# Mutating a nanobody against a bacterial PqqD family protein

The target was a bacterial PqqD family protein.

Target sequence: MVEATDPEKVQLCSRLRHRTVGDEGVLVHLQNGRVLVVNEVANYCVQALDRQPMTVAELADLVAREFAVEAAQARVDVTAFLEQMRAEQAIESVADANDVRS

Starting nanobody, numbered sequentially along the chain: QVQLVESVGGLVQPGDSLRLSCAASGPWSFINAMAWFRQVPGKEREFVSHIDRFGDTEYADSVEGRFTISRDSAKRTVYLQMNTLAPEDTAAYYCAATLFEVEDPEDPEEYSSWGQGTLVTVSS

Structure prediction before any mutation:
Amino acid sequence: MVEATDPEKVQLCSRLRHRTVGDEGVLVHLQNGRVLVVNEVANYCVQALDRQPMTVAELADLVAREFAVEAAQARVDVTAFLEQMRAEQAIESVADANDVRS
Amino acid sequence: QVQLVESVGGLVQPGDSLRLSCAASGPWSFINAMAWFRQVPGKEREFVSHIDRFGDTEYADSVEGRFTISRDSAKRTVYLQMNTLAPEDTAAYYCAATLFEVEDPEDPEEYSSWGQGTLVTVSS
Repeated sequence: MVEATDPEKVQLCSRLRHRTVGDEGVLVHLQNGRVLVVNEVANYCVQALDRQPMTVAELADLVAREFAVEAAQARVDVTAFLEQMRAEQAIESVADANDVRS
Repeated sequence: QVQLVESVGGLVQPGDSLRLSCAASGPWSFINAMAWFRQVPGKEREFVSHIDRFGDTEYADSVEGRFTISRDSAKRTVYLQMNTLAPEDTAAYYCAATLFEVEDPEDPEEYSSWGQGTLVTVSS
């Protein structure tokens, strides 16, 4: 069941470091030493998540406004981006980070 | 999830042209680079062409001058224009994409998303 009043927020993994270089983002996993370089749209999202945890909808709204992407398409794009970032262990759900009993 | 959908390939004669397209219905705004690879059964995937988000391109020596990769952001699509086709170009062609900067465009492991492939046959 999906709870309509409690949408999932994501945040950067605590051991992820990031820096903006030019318009790109350089991400470093301190635990495994991997380096990932992402484009300006992805870097904008990383910076936003660095400031606070966000839902897909919140992040998609920021992307749509900043990069002039149609709102529905921004939602699709951000969803796919976050799936890839999770696969790279660059983001996590706030609930998962706080819930060690699961 | 990232979805890459290649156009239908075809059967053509030597010297013919064919254009493949690859529509990215997923994270176009986040894609750093896209590429075409090809594979003949029993062989490893072979690099064909690469294009980054700035429009910079790279080609395998075997296709340079004959093939052109291009992108159309409005259609969220990458194309491979194949001119002067020869029997050795017969292969399954795969579209690939990555959200990350590519160090070696020719290495398939650089790409995290792949299309299902489309067959191009150049008769002899």

All structures and outcomes here were predicted computationally, and none was checked by experiment.

1. P27K with I31S was predicted to diminish binding sharply relative to the starting design, the first parent. In its CDR1, Pro27 lay against the target's Asp77 and Ala80, while Ile31 only grazed target Asn39. The mutant could not be placed reliably, which left the cause unclear.

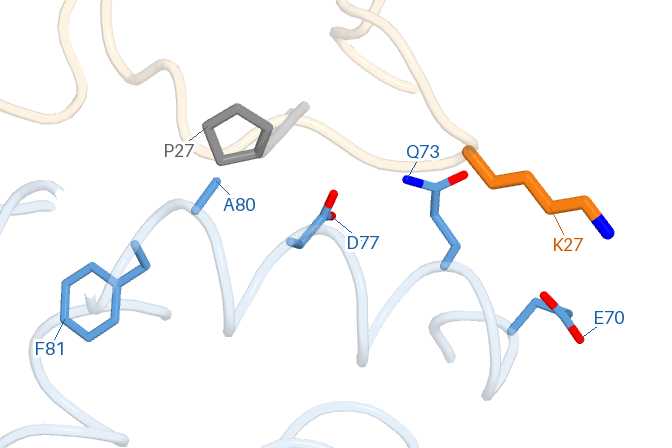
P27K on the parent's pose near target Asp77 and Ala80, with the old side chain gray, the new one orange and target residues blue. Each close-up shows one of several predicted models, with close polar atoms joined by dashes; the description keeps to bonds found in a majority of the models.

2. With L99F and E101T in CDR3, the modelled interaction got weaker. Leu99 had touched target Phe81 and Gln84, whereas Phe99 kept only Gln84. Thr101 preserved the backbone pairing with target Val37 and replaced a charge repulsion with a hydrogen bond to target Glu24. That looked helpful, so the lost Phe81 contact was the likelier cost.

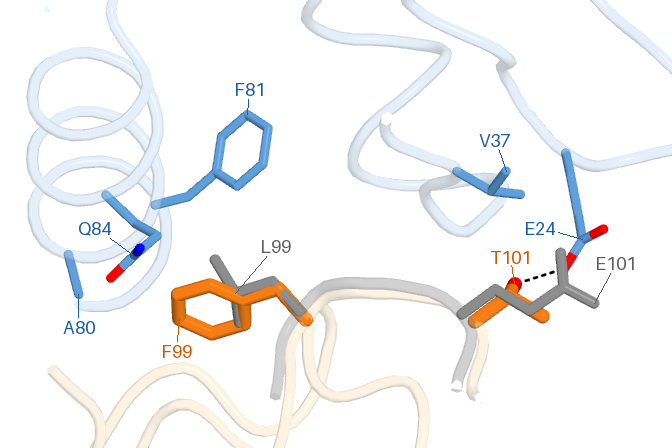
L99F and E101T beside target Glu24, Val37, Phe81 and Gln84.

3. The G26R, S112A design badly underperformed in silico. The parent's Gly26 skimmed target Gln73, Val76 and Asp77, and its Ser112 skimmed Gln84. Such light contacts did not explain the loss, and the mutant gave no dependable complex.

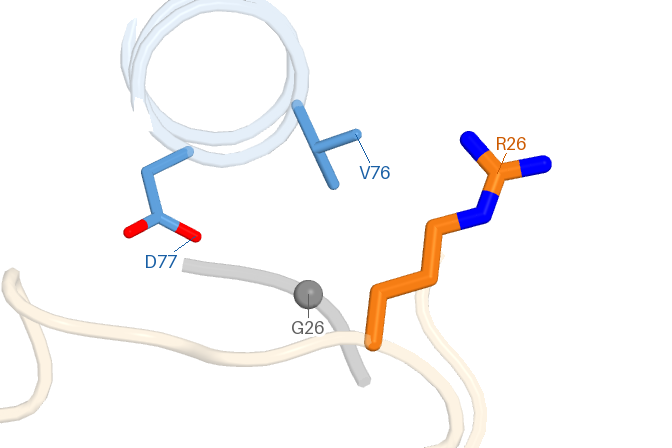
G26R next to target Val76 and Asp77.

4. Together, P27Y, F30M and I31H were expected to reduce affinity. The parent's Phe30 sat in a largely hydrophobic target pocket formed by Val41, Ala42, Cys45, Asp77, Val78 and Phe81, its backbone hydrogen-bonded to Asn39. Met30 lost that bond and the Cys45 contact, perhaps because a flexible chain filled the pocket less well than a ring. Tyr27 also packed less than proline had, and His31 stayed peripheral.

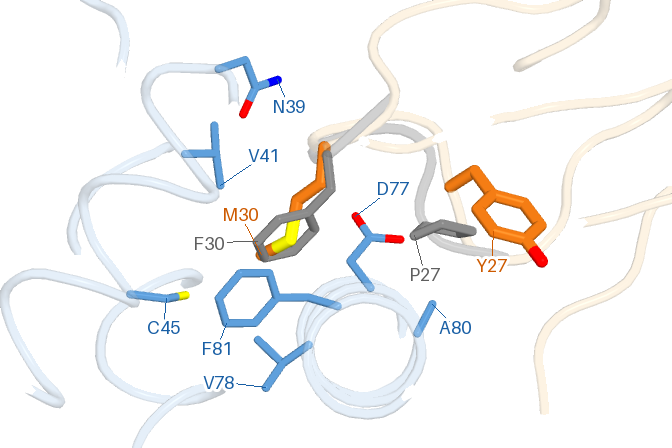
F30M and P27Y among target Asn39, Cys45, Asp77, Ala80 and Phe81.

5. G26N, F30V and F100L were predicted to be strongly deleterious, and no trustworthy pose emerged. In the parent, Phe100 of CDR3 covered target Leu36, Val38 and Glu88. Shrinking both phenylalanines probably removed much nonpolar packing, although the three mutations were not separated.

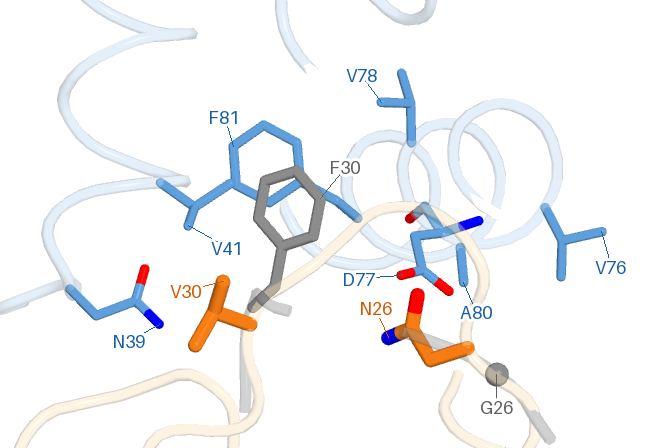
F30V and G26N on the parent's pose, with target Val41, Val76, Val78 and Phe81.

6. Pairing F30M with E101Y weakened the modelled interaction. Met30 reached only target Val41, Ala42 and Phe81, and again lacked the bond to Asn39. Tyr101 kept both the backbone pairing and the packing with target Val37, so suspicion fell mainly on the methionine.

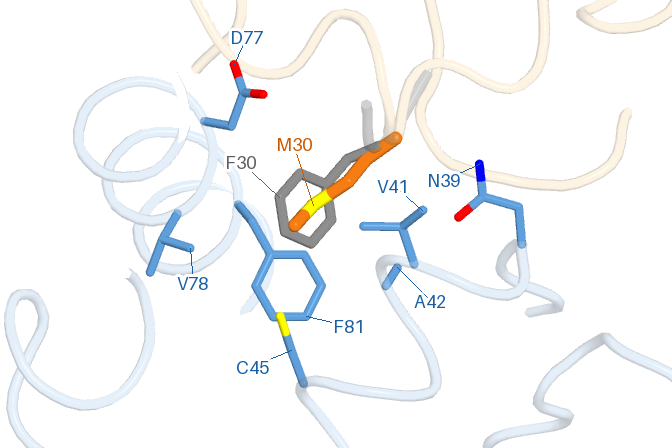
F30M amid target Val41, Ala42, Cys45, Val78 and Phe81.

7. I31D plus F100Y was expected to reduce affinity greatly. No convincing complex formed. Asp31 would have brought negative charge toward an acidic surface, and Tyr100 a hydroxyl toward the patch around target Leu36 and Val38; either might have been responsible.

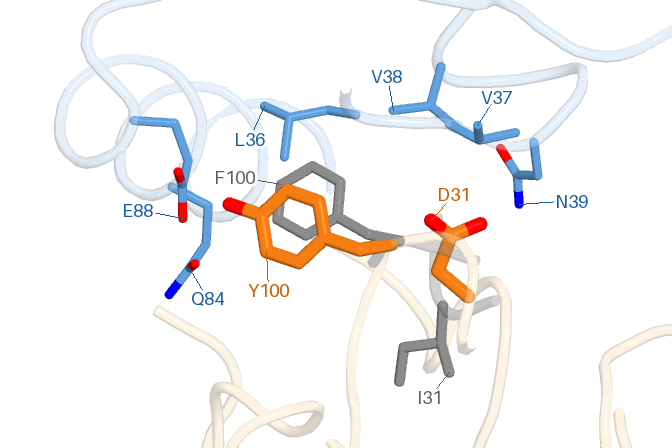
F100Y and I31D on the parent's pose, near target Leu36, Val38, Asn39 and Glu88.

8. The design carrying S29L, F30I and T98N fell far below the parent in silico, with no settled binding mode. The parent's Ser29 had touched target Val41 and hydrogen-bonded to Asp77, while its Thr98 made no steady contact. Branched Ile30 plausibly fitted poorly where a flat ring had been, though the other mutations may have contributed.

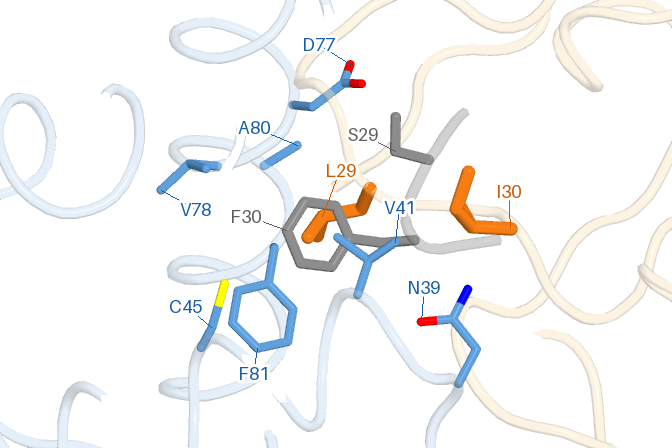
F30I and S29L on the parent's pose, with target Asn39, Val41, Asp77 and Phe81.

9. F30Y and R53N were predicted to diminish binding severely, leaving the pose uncertain. Arg53 in CDR2 had formed salt bridges with target Glu24 and Glu40, which asparagine could not reproduce. Tyr30 would also have pushed a hydroxyl into the greasy pocket, probably at a desolvation cost.

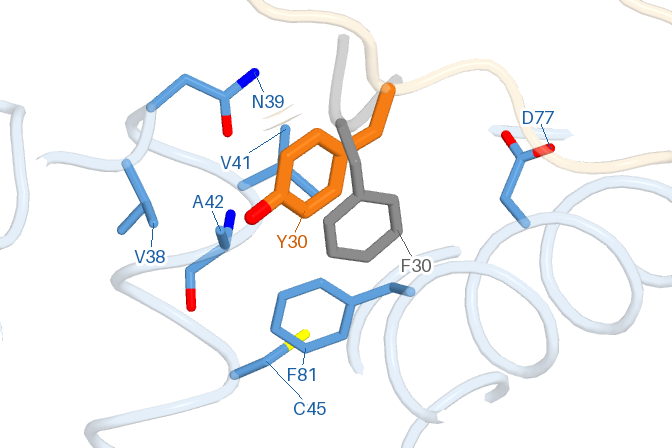
F30Y on the parent's pose, among target Val41, Ala42, Cys45 and Phe81.

10. The modelled interaction got much weaker with P27N and F30K. There was no reliable structure to inspect, but burying a lysine charge in place of the binder's Phe30 seemed a likelier cause than disturbing the smaller Pro27 contact.

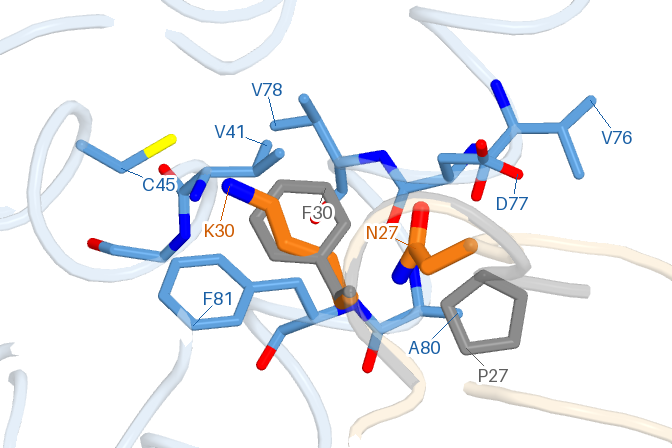
F30K and P27N on the parent's pose, near target Val41, Cys45, Asp77 and Ala80.

11. S29V with N32K was predicted to boost binding, and this design became the parent. Asn32 had only brushed target Val37, Val38 and Asn39; Lys32 lay along all three and formed a salt bridge with target Glu24. Val29 kept the backbone bond to Asn39 and the Val41 contact, trading serine's hydrogen bond to target Asp77 for packing. Lysine's reach and charge offered the readier explanation, but neither mutation was tried alone.

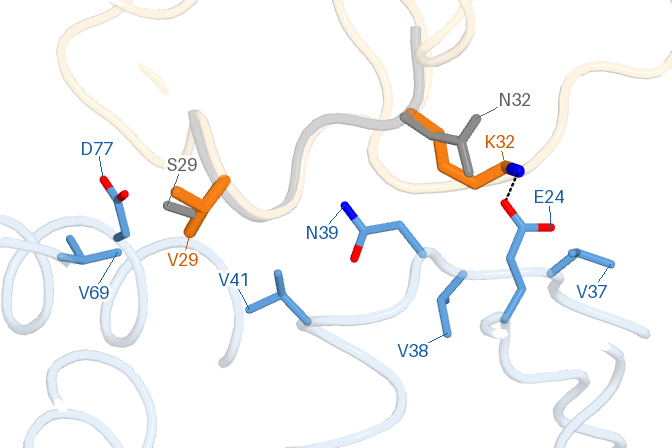
S29V and N32K with target Glu24, Val37, Asn39, Val41 and Asp77.

12. On the new parent, F30R and F100L were predicted to be highly deleterious, and the nanobody found no clear position. As with lysine, a charge replacing Phe30 probably suited the pocket badly, while Leu100 offered less surface to target Leu36 and Val38.

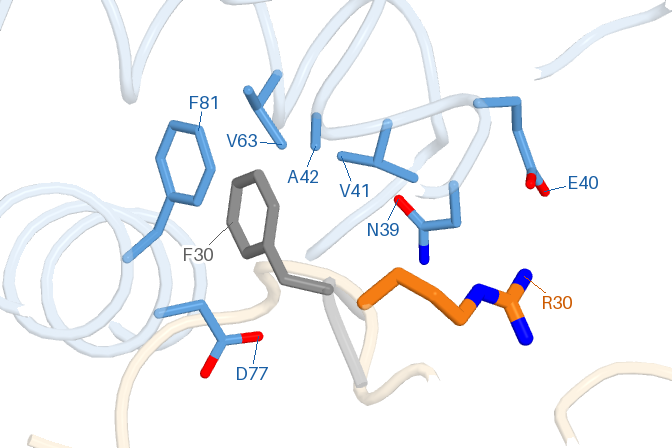
F30R on the parent's pose, beside target Val41, Ala42, Val63 and Phe81.

13. Combining F30Y with S112Y was expected to reduce affinity steeply, again without a credible pose. In this parent, Ser112 hydrogen-bonded to target Gln84, a link that tyrosine may have disrupted. Still, F30Y had now fared badly with two different partners, suggesting that the pocket disfavored its hydroxyl.

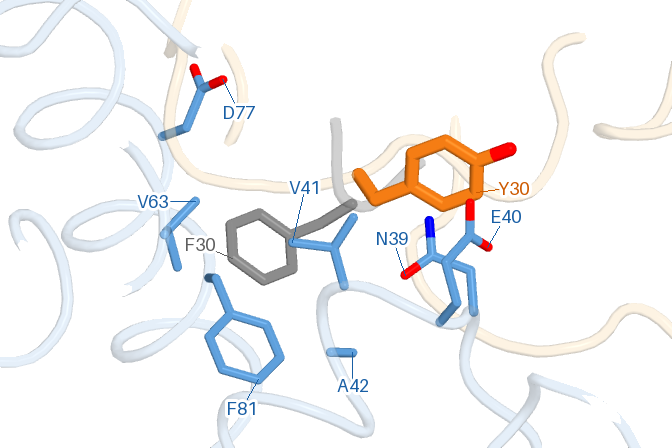
F30Y on the parent's pose, with target Asn39, Val41, Val63 and Phe81.

14. The R53Y, F54Y design outperformed the parent in silico and replaced it. Tyr53 gave up arginine's two salt bridges, but rested against target Asn39 and Glu40 and hydrogen-bonded to the latter. Phe54 had hardly reached target Glu24, whereas Tyr54 packed against it and added a hydrogen bond. Neutral donors thus appeared to serve these carboxylates well, even though the binder's Ser112 lost its bond to target Gln84.

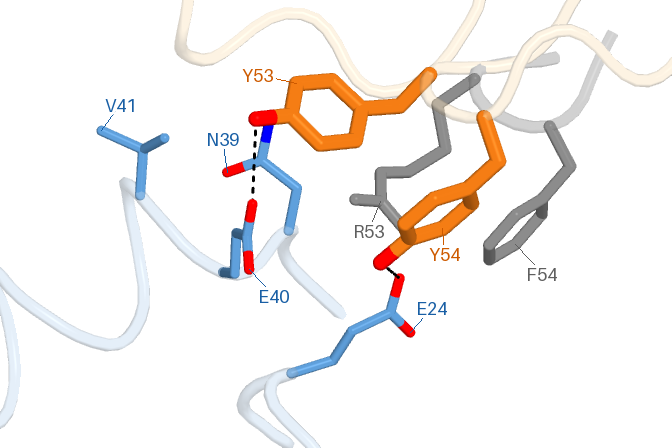
R53Y and F54Y facing target Glu24, Asn39 and Glu40.

15. V29R, K32Y and Y53R were predicted to be roughly neutral, so the parent was retained. Arg29 reached target Phe67 but let go of Asp77. Tyr32 exchanged the salt bridge with target Glu24 for a hydrogen bond, while Arg53 paired with target Asp23, Glu24 and Glu40. Gains and losses may simply have cancelled.

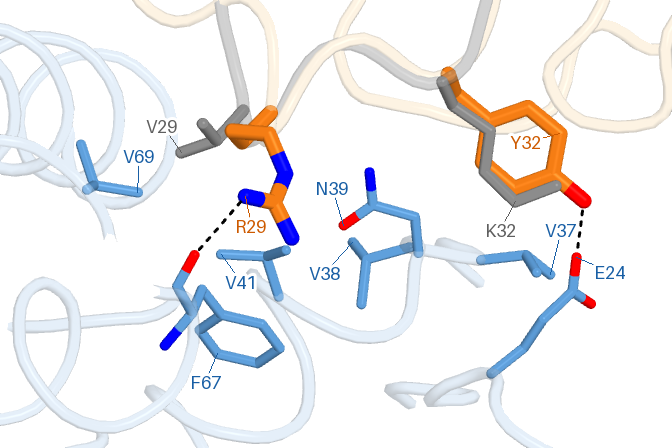
V29R and K32Y near target Glu24, Asn39, Val41 and Phe67.

16. P27N, L99M and S112H were expected to enhance affinity, and all three were carried forward. His112 packed against and hydrogen-bonded to target Gln84, which serine had only skimmed in this parent. Met99 kept leucine's contacts with target Phe81 and Gln84, while Asn27 largely withdrew from Asp77 and Ala80. Elsewhere, Val29 lost a backbone bond to target Asp77, and Tyr53 its packing against Glu40. Histidine supplied the visible gain, although its effect was not isolated.

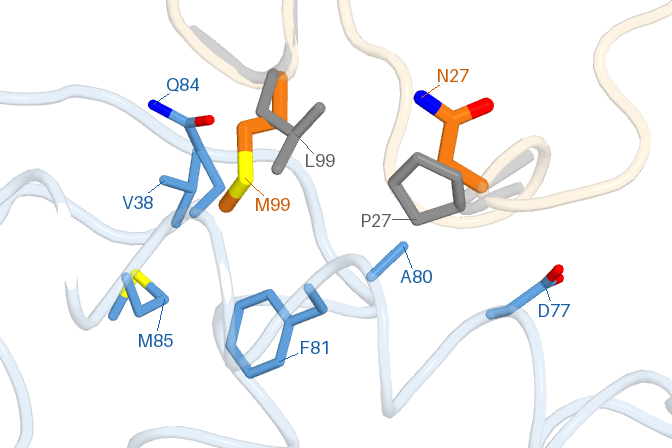
L99M and P27N alongside target Asp77, Ala80, Phe81 and Gln84.

17. With F30W, K32V and M99V, the modelled interaction became far weaker. Trp30 still occupied the pocket and even reached target Val63, but both it and the binder's Ile31 lost their backbone bonds to target Asn39. Val32 forfeited the salt bridge to target Glu24 and most of lysine's packing, whereas Val99 held on to Phe81 and Gln84. The CDR1 losses apparently outweighed several new CDR3 contacts.

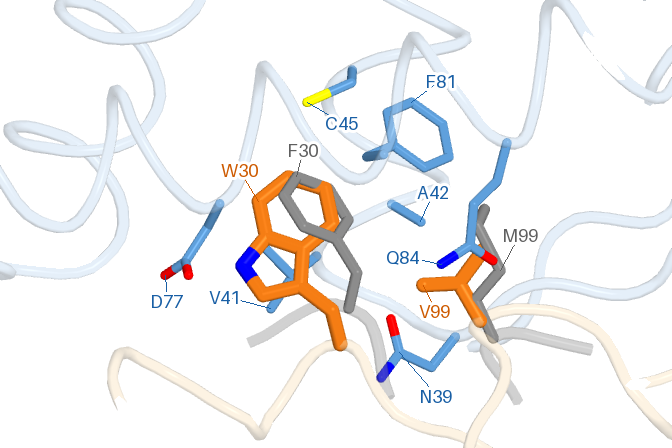
F30W and M99V among target Asn39, Val41, Cys45, Phe81 and Gln84.

Design 16 was the best overall, with predicted binding far better than at the start. It carried P27N, S29V, N32K, R53Y, F54Y, L99M and S112H.

Final sequence: QVQLVESVGGLVQPGDSLRLSCAASGNWVFIKAMAWFRQVPGKEREFVSHIDYYGDTEYADSVEGRFTISRDSAKRTVYLQMNTLAPEDTAAYYCAATMFEVEDPEDPEEYHSWGQGTLVTVSS

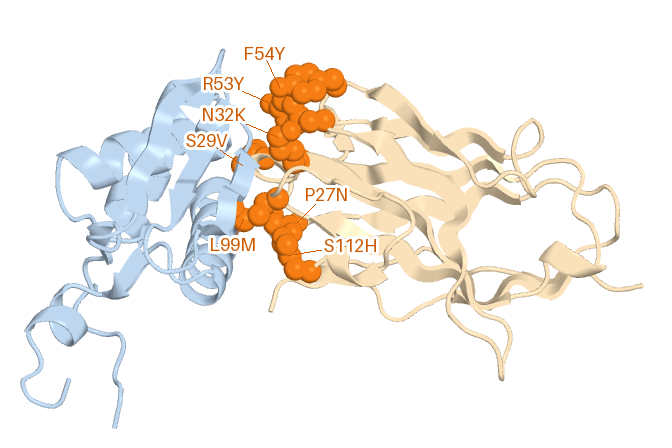
The final complex, with the target pale blue, the binder pale orange and side chains that differ from the start as orange spheres.

Above all, the predictions favored phenylalanine at binder position 30, seated among target Val41, Ala42, Cys45, Val78 and Phe81, with the surrounding CDR1 backbone bonded to Asn39. Every design with an aliphatic, charged or larger aromatic replacement did worse, though each carried other mutations too. The same caveat applied to keeping Phe100 over target Leu36 and Val38, and to keeping Gly26. The backbone of binder residue 101 paired with target Val37 whichever side chain was tried.

Around that core, the predictions favored positive or hydrogen-bond-donating side chains at binder positions 32, 53 and 54, facing target Glu24 and Glu40; lysine and two tyrosines were the set retained. They also favored combinations with valine at 29, leucine or methionine at 99 against target Phe81, and histidine at 112 against Gln84. They argued against replacing either anchoring phenylalanine, or gaining extra contacts at the expense of the CDR1 backbone bonds.